A minibinder against a bacterial nuclease domain, trial by trial

Our starting design is a helical minibinder of 94 residues, which lies with its second and third helices against a largely helical face of its target, a bacterial Phage-Barnase-EndoU-ColicinE5/D-RelE like nuclease 3 domain-containing protein. Every structure and outcome here is a computer prediction, untested in the laboratory.

The target sequence: MDKIKPKKYNSLEEFYKDGYNLAEFVRNSTLGISESAARITYARNVYNAAILNSYIVIGYISKEIQQLLNCSNSELKFSMDNMIKNRLSHHEVSDEDYRKIPLIIKNPSKYYKSKIGYDVILFKADEKFYKLVIKTTKSRKENFVKSLHLLNEDRYRKY

The starting binder: QLRELSDEQIEEILRQAREVAEKSPEMRETLEGIIEALEELLQDRRRRRRGRSSSSRREAREEEELIQKLVALLEILIRRYESQQRDRRDRRRQ

This is the structural model for those sequences.
């Protein structure tokens, strides 16, 4: 018998239309996995479906930054996946800090293009010291927040 | 350095998510799916913490990472709802 993979959902709408429930998923698994592994797989499918193609437009980059990125679009997007990853990797960044991103891109204290042709690094010094990395896609048509984190003053000064 | 949320903090986020689901038909199905998945993982985690676990250390690590991701997702969705309520009030004043 060939391996049977757990069902994947590309959206939560698919999840509900399929009439799926956890007990049925666990019972119908033929992979020989534990109930715990089946629940983890189920939850991962829910997570992936919820974040798929989810983003916000968090601000608009200046002509100067657009020129450095060599991109055709001024919109700056923040994907749900990256928002979650950034929260988990940079616990020091509060919700108030994320709300500063529009101000950082409008009036950075300093910024430069990285040697990689897709990134611009922006810094803002006010009550806190911010490092914001944004990137453009290979097609140069979309721009995304890559990361946001805080620096202490010593680190900031070395940039 | 990952943030560790207490069980009490996670339960408060779940309470808020359930409240949003009751108040927002638009977000209800999304929130209910996420809440169900998270509650099942938390039940598994409580079982693992109380007794001898049959799950591997890798499975336990994956479970904890996914719990943290689902909680973060709920926090973002709750804030999206709050933002929508603020925007609705502002439009009614105009």
């Amino acid at each position: 018998m060939d391996k049977i993979k757990p069902k994947k959902y590309n959206s939560l709408e698919e999840f509900y239309k399929d009439g799926y429930n956890l007990a049925e998923f666990v019972r119908n698994s033929t992979l020989g996995i534990s109930e715990s592994a089946a629940r983890i797989t189920y939850a991962r499918n829910v997570y992936n479906a919820a974040i798929l193609n989810s983003y916000i437009v968090i601000g608009y980059i200046s002509k100067e930054i657009q020129q450095l990125l060599n991109c055709s679009n001024s919109e700056l997007k923040f994907s749900m996946d990256n928002m979650i990853k950034n929260r988990l990797s940079h616990h020091e960044v509060s919700d108030e800090d994320y709300r500063k991103i529009p101000l950082i891109i409008k009036n950075p204290s300093k910024y430069y293009k990285s040697k990689i042709g897709y990134d611009v690094i922006l810094f803002k010094a006010d009550e806190k010291f911010y490092k914001l990395v944004i990137k453009t896609t290979k097609s140069r048509k979309e721009n995304f927040v890559k990361s946001l984190h805080l620096l202490n003053e010593d680190r900031y000064r070395k940039y | 350095q990952l943030r560790e949320l207490s069980d009490e903090q996670i339960e408060e986020i779940l309470r808020q998510a359930r409240e949003v689901a009751e108040k927002s038909p638009e977000m209800r199905e999304t929130l209910e799916g996420i809440i169900e998945a998270l509650e099942e993982l938390l039940q598994d985690r409580r079982r693992r913490r109380r007794g001898r676990s049959s799950s591997s250390r890798r499975e336990a690590r994956e479970e904890e990472e996914l719990i943290q991701k689902l909680v973060a997702l709920l926090e973002i969705l709750i804030r999206r709802y709050e933002s929508q309520q603020r925007d609705r009030r502002d439009r009614r004043r105009q």

The binder's third helix lays Leu66, Lys69, Leu70, Ala72, Leu73 and Ile76 along a mostly nonpolar strip that includes target Ile40, Tyr47, Met80 and Ile84. From the second helix, Glu40 and Asp44 form salt bridges with target Arg39, while the binder's N-terminal loop reaches target Leu88 and His91. Each trial alters the running best, which begins as this design.

The first trial takes binder leucine 2 to phenylalanine and serine 55 to leucine, and the variant ranks better. Phe2 keeps the contact with target Leu88 but gives up the packing and backbone hydrogen bond with His91. Ser55 only grazed target Ser36, whereas Leu55 rests against both Ser36 and Ile40. Covering that nonpolar isoleucine may be the gain, though we cannot separate the replacements. Both go forward in the new running best.

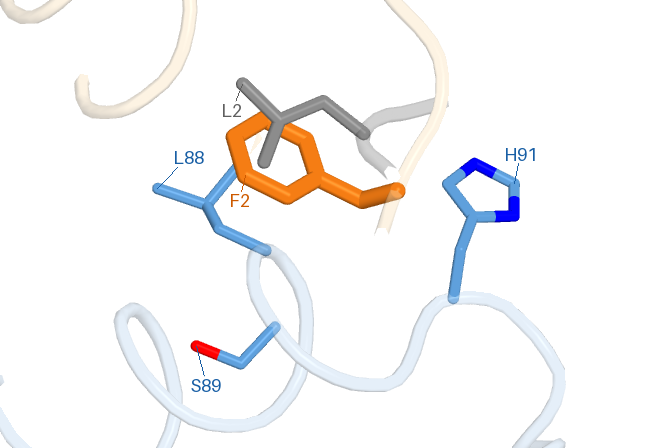
Binder leucine 2 to phenylalanine near target Leu88, Ser89 and His91, with the old side chain gray, the new one orange and target residues blue. Only one of the repeated predictions is pictured each time, with dashes for its possible hydrogen bonds; the discussion ignores those that don't recur across predictions.

Next, binder phenylalanine 2 to leucine with alanine 37 to glycine scores far below the running best. Ala37 sat against target Tyr42, Ala43 and Val46, while glycine merely brushes Tyr42. The binder shifts, Leu2 has no lasting contact, and binder Ile76 leaves target Met83 and Ile84. Since the starting design accommodates Leu2, suspicion falls on glycine, which removes a packing methyl group and tends to loosen helices.

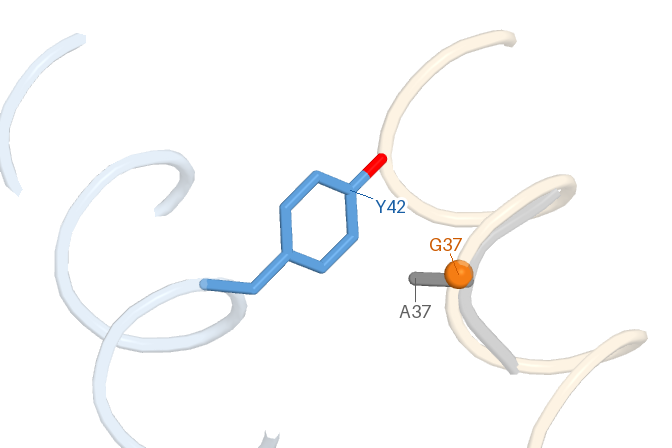
Binder alanine 37 to glycine beside target Tyr42, with the old binder superimposed on the new pose.

With binder leucine 5 to asparagine and glutamate 62 to tyrosine, the ranking is about the same. Position 5 makes no regular contact either way. Tyr62 trades the glutamate's salt bridge with target Arg44 for packing against Met1, Ile40 and Arg44. Binder Asp44 and Arg48 gain hydrogen bonds to target Ser36, but Leu55 loses its contacts. These changes may cancel, and neither replacement is kept.

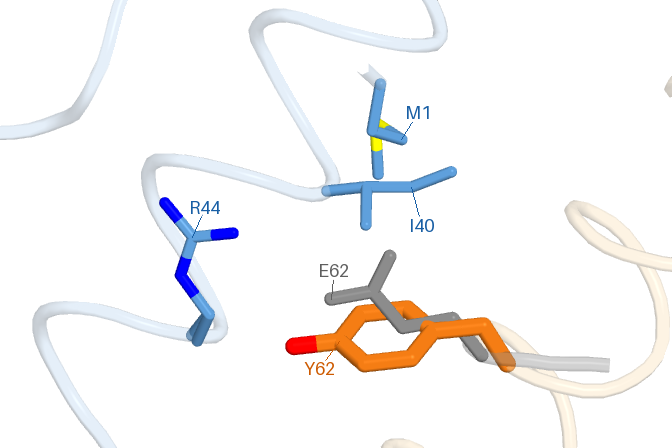
Binder glutamate 62 to tyrosine among target Met1, Ile40 and Arg44.

Now we take binder lysine 69 to isoleucine and arginine 79 to histidine, and the predicted effect is strongly negative. Lys69 lay against target Tyr47 and Ile84, and Arg79 formed a salt bridge with target Asp95. Isoleucine is shorter than lysine and branches near the backbone, while histidine is mostly uncharged, so either could matter. The variant cannot be placed reliably, leaving no new contacts to inspect.

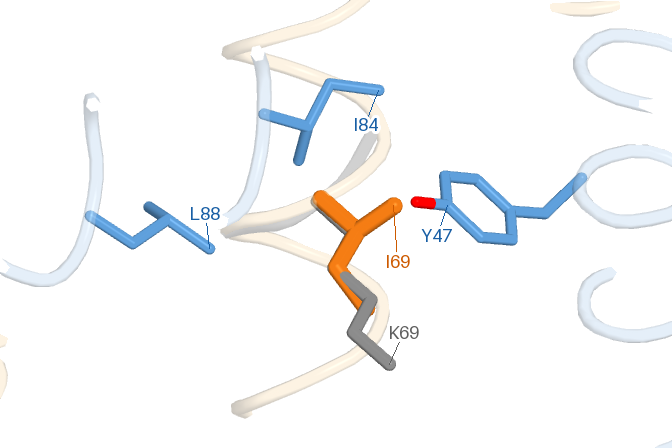
Binder lysine 69 to isoleucine, overlaid on the earlier pose near target Tyr47, Ile84 and Leu88.

Binder glutamine 1 to asparagine with lysine 69 to histidine gives a much poorer predicted binder, again with no dependable pose. Gln1 only skimmed target His91, so position 69 is the likelier cause. A rigid ring may be unable to follow the lysine's path across target Tyr47 and Ile84.

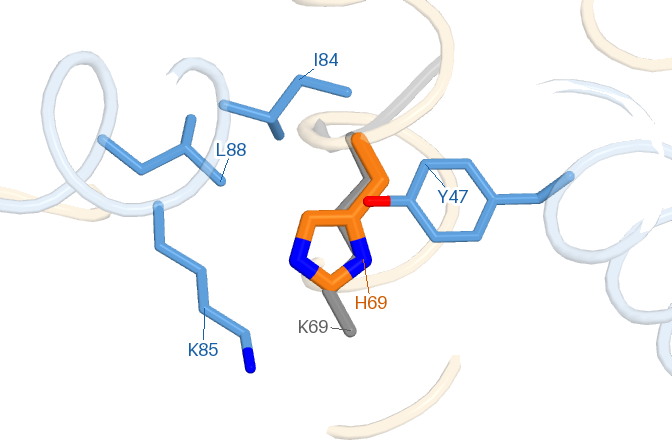
Binder lysine 69 to histidine, overlaid on the earlier pose with target Tyr47, Ile84, Lys85 and Leu88.

Taking binder glutamate 40 to aspartate and arginine 47 to methionine leaves the prediction essentially level. The shorter acid still meets target Leu22 and keeps the salt bridge with Arg39. Met47 removes a positive charge from beside that same arginine but finds no contact of its own. Relieving the repulsion brings no evident net benefit, and the running best stands.

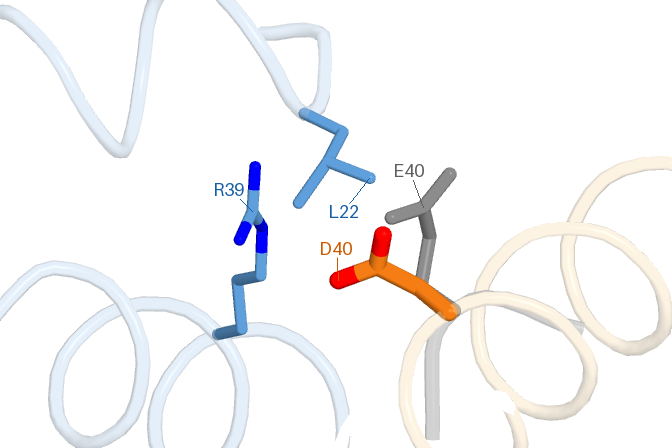
Binder glutamate 40 to aspartate beside target Leu22 and Arg39.

The trial of binder leucine 41 to proline and glutamate 62 to glutamine ranks far worse. Leu41 covered target Ile40 and Ala43, and Glu62 paired with target Arg44. Neither new residue holds a contact, the binder moves, and its Asp44 loses the salt bridge with target Arg39. Tyrosine at 62 was tolerated without a salt bridge, so proline, which interrupts a helix's backbone hydrogen bonds, seems the more probable cause.

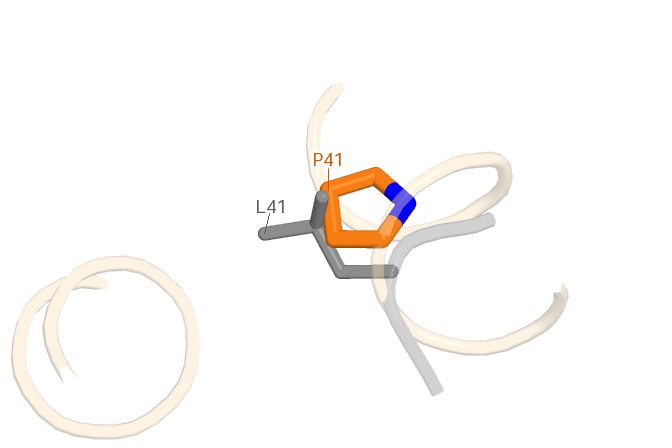
Binder leucine 41 to proline, with the old binder superimposed on the new pose and no target residue near enough to draw.

Binder glutamate 59 to arginine, together with lysine 69 to threonine, is expected to hurt greatly. No trustworthy placement emerges. Glu59 was only marginally in touch with target Ala37 and Ile40, although reversing its charge could matter. Threonine is short and branched, and probably cannot span target Tyr47 and Ile84 as lysine does.

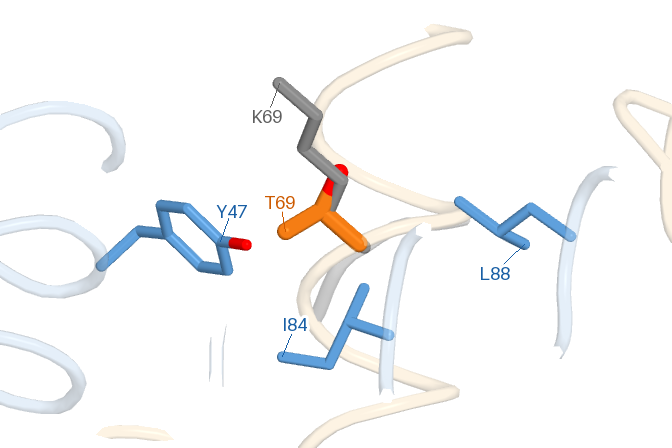
Binder lysine 69 to threonine, overlaid on the earlier pose near target Tyr47, Ile84 and Leu88.

When binder isoleucine 34 goes to proline and leucine 66 to phenylalanine, the variant scores well below the running best and its position becomes uncertain. Ile34 touched target Leu12, and Leu66 nestled among target Ile40, Ala43 and Arg44. Proline may distort the second helix, and phenylalanine may not fit the leucine's space.

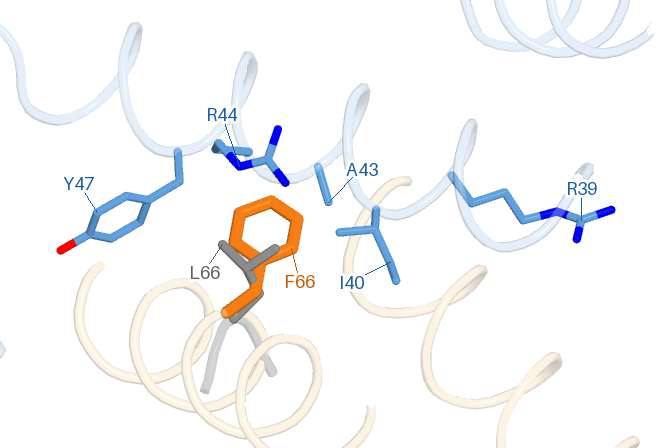
Binder leucine 66 to phenylalanine, overlaid on the earlier pose among target Arg39, Ile40, Ala43, Arg44 and Tyr47.

For binder glutamate 63 to aspartate and leucine 73 to methionine, the predicted effect is sharply negative, with no convincing pose. Glu63 leaned on target Ile40, and Leu73 on target Met80 and Ile84. Both replacements are chemically mild, and the old contacts do not readily explain so large a drop. Exact length and shape may matter here.

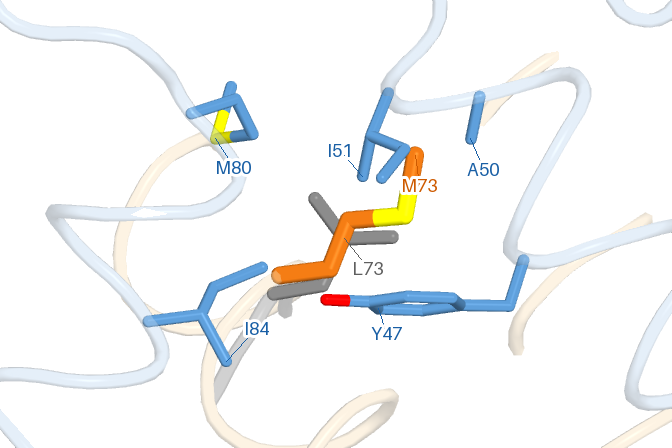
Binder leucine 73 to methionine, overlaid on the earlier pose with target Tyr47, Ala50, Ile51, Met80 and Ile84.

Then binder isoleucine 34 to serine with leucine 70 to phenylalanine yields a far poorer predicted binder, whose placement is unresolved. Serine offers little nonpolar surface to target Leu12, and a phenyl ring may crowd the spot where Leu70 met target Tyr47. Either could account for the result.

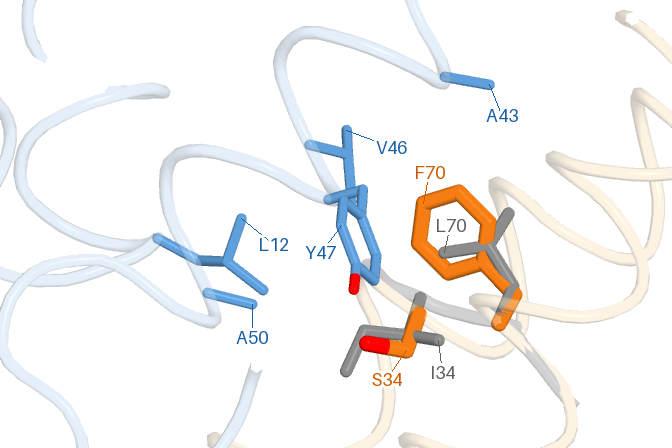
Binder leucine 70 to phenylalanine and isoleucine 34 to serine, overlaid on the earlier pose near target Leu12, Ala43, Val46, Tyr47 and Ala50.

Binder leucine 66 to glutamine and alanine 72 to glycine together rank much worse, and no clear binding position is found. Glutamine brings a polar amide to where leucine met target Ile40, Ala43 and Arg44. Glycine removes the methyl group that touched target Ile84. Both plausibly weaken the third helix's nonpolar face.

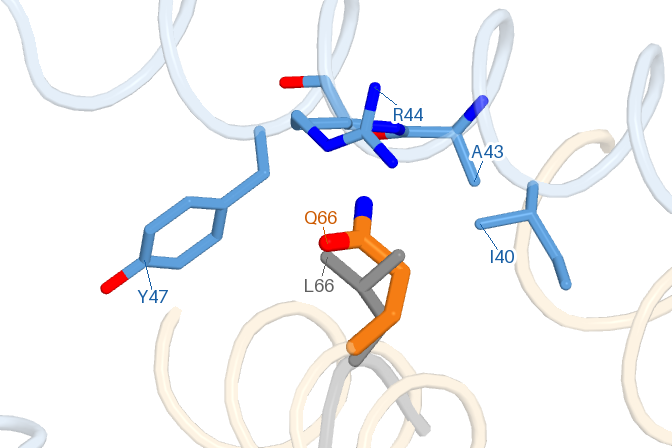
Binder leucine 66 to glutamine, overlaid on the earlier pose among target Ile40, Ala43, Arg44 and Tyr47.

We turn to binder glutamine 43 to glutamate and serine 83 to aspartate, which score above the running best. Position 43 has no persistent target contact before or after. Ser83 had none either, but Asp83 forms a salt bridge with target Arg99. That pairing is the likeliest explanation, though it is not tested alone, and binder Arg79 now also lies near the like-charged Arg99. Both replacements are carried forward.

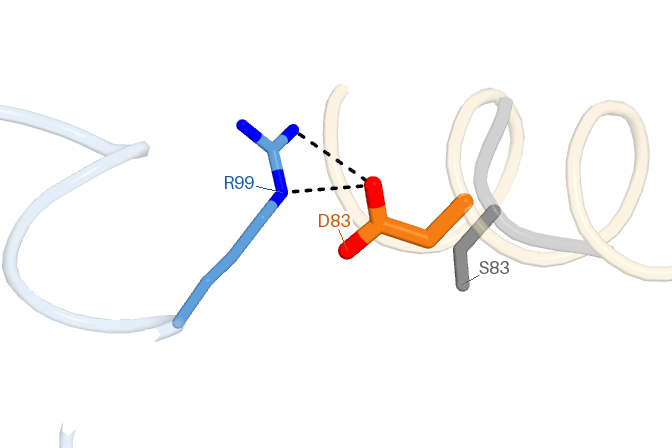
Binder serine 83 to aspartate beside target Arg99.

From this new running best, binder leucine 70 to phenylalanine with leucine 73 to histidine is expected to hurt badly. The leucines met target Tyr47, Met80 and Ile84, and neither ring keeps a stable contact. The pose changes, and the second helix loses its contacts with target Leu12, Tyr16 and Leu22. Rings here may disturb the seating of both helices.

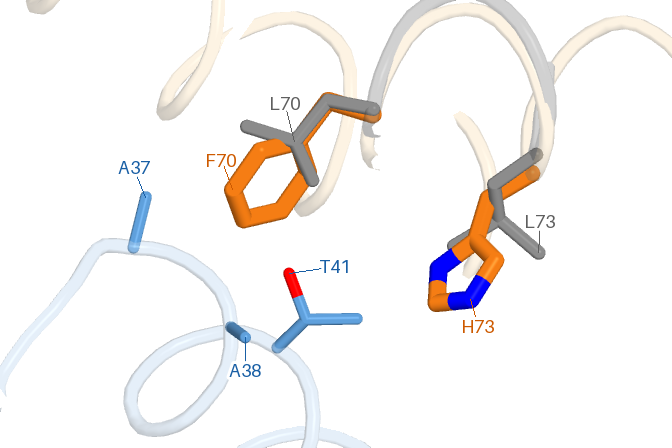
Binder leucine 73 to histidine and leucine 70 to phenylalanine, with the old binder superimposed on the new pose near target Ala37, Ala38 and Thr41.

Binder glycine 33 to alanine with lysine 69 to isoleucine ranks far worse and lacks a credible pose. Gly33 lay just within reach of target Tyr16 and Val46, so an added methyl group might crowd them. Yet every variant lacking Lys69 has dropped steeply, whatever accompanied it, which suggests that its reach across target Tyr47 and Ile84 matters.

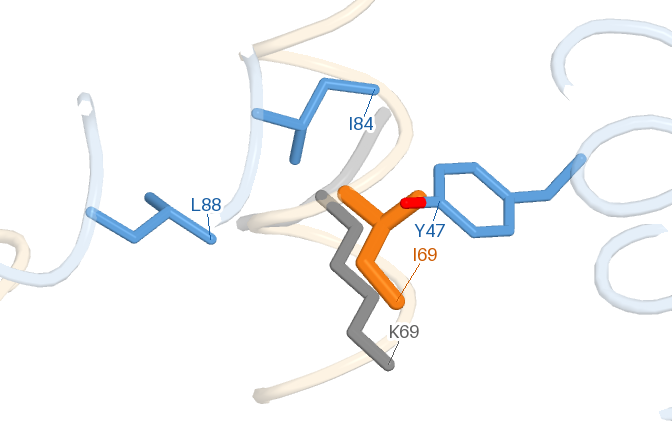
Binder lysine 69 to isoleucine, overlaid on the earlier pose beside target Tyr47, Ile84 and Leu88.

Pairing binder glutamate 59 to glutamine with leucine 73 to histidine has a heavily negative predicted effect, and the pose is again in doubt. Glu59 had only glancing contact with target Ile40, so histidine against the nonpolar Met80 and Ile84 is the stronger suspect. Since the methionine variant also dropped, the site probably needs leucine's shape as well as its greasiness.

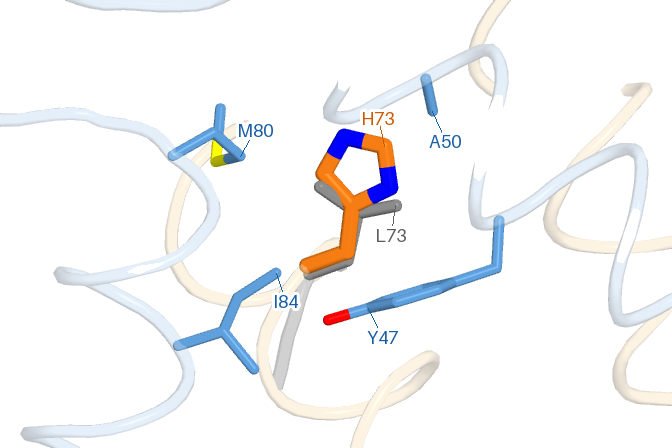
Binder leucine 73 to histidine, overlaid on the earlier pose with target Tyr47, Ala50, Met80 and Ile84.

Binder phenylalanine 2 to tryptophan with glutamate 40 to leucine scores about level with the running best. Trp2 still rests on target Leu88. Leu40 gives up the salt bridge with target Arg39 but keeps Leu22 and adds Tyr42, so packing may compensate for the lost charge pair. Neither replacement is adopted.

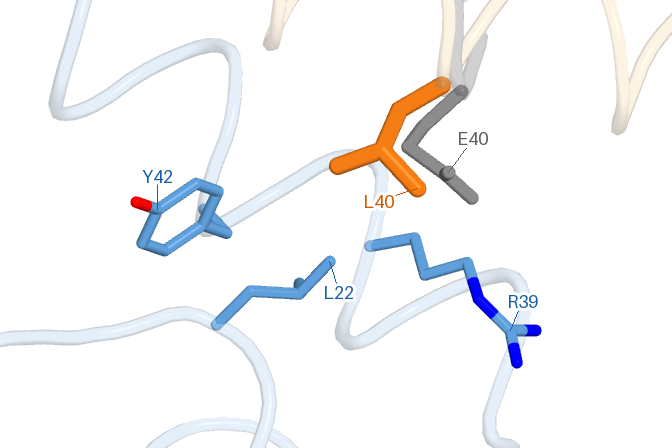
Binder glutamate 40 to leucine among target Leu22, Arg39 and Tyr42.

The best design overall therefore carries Phe2, Glu43, Leu55 and Asp83. It ranks better than the start, and its interface is predicted with confidence.

Its sequence: QFRELSDEQIEEILRQAREVAEKSPEMRETLEGIIEALEELLEDRRRRRRGRSSLSRREAREEEELIQKLVALLEILIRRYEDQQRDRRDRRRQ

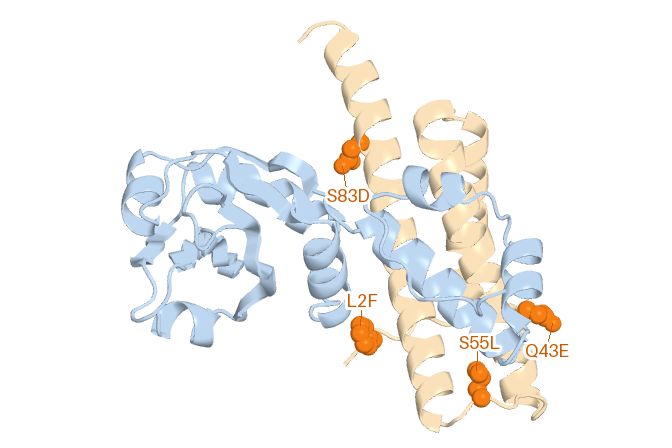
The final complex, with the target pale blue, the binder pale orange and the side chains that differ from the start as orange spheres.

So what does this target want? Remembering that every replacement came in a pair, the predictions favor a closely fitted core on the binder's third helix: leucines at 66, 70 and 73 against target Ala43, Tyr47, Met80 and Ile84, the long Lys69 across Tyr47 and Ile84, and Ala72 and Ile76 alongside. On the second helix, they favor keeping the nonpolar Ile34, Ala37 and Leu41.

Around the edge, the predictions favor an aromatic residue at binder position 2 for target Leu88, leucine at 55 for Ile40, and complementary charges, with Asp44 facing target Arg39, Arg79 facing Asp95, and Asp83 facing Arg99. Binder positions 40, 47 and 62 appear more forgiving. The changes to avoid are proline or new glycine in the contacting helices, rings or polar groups in place of the core leucines, and shorter side chains at 69.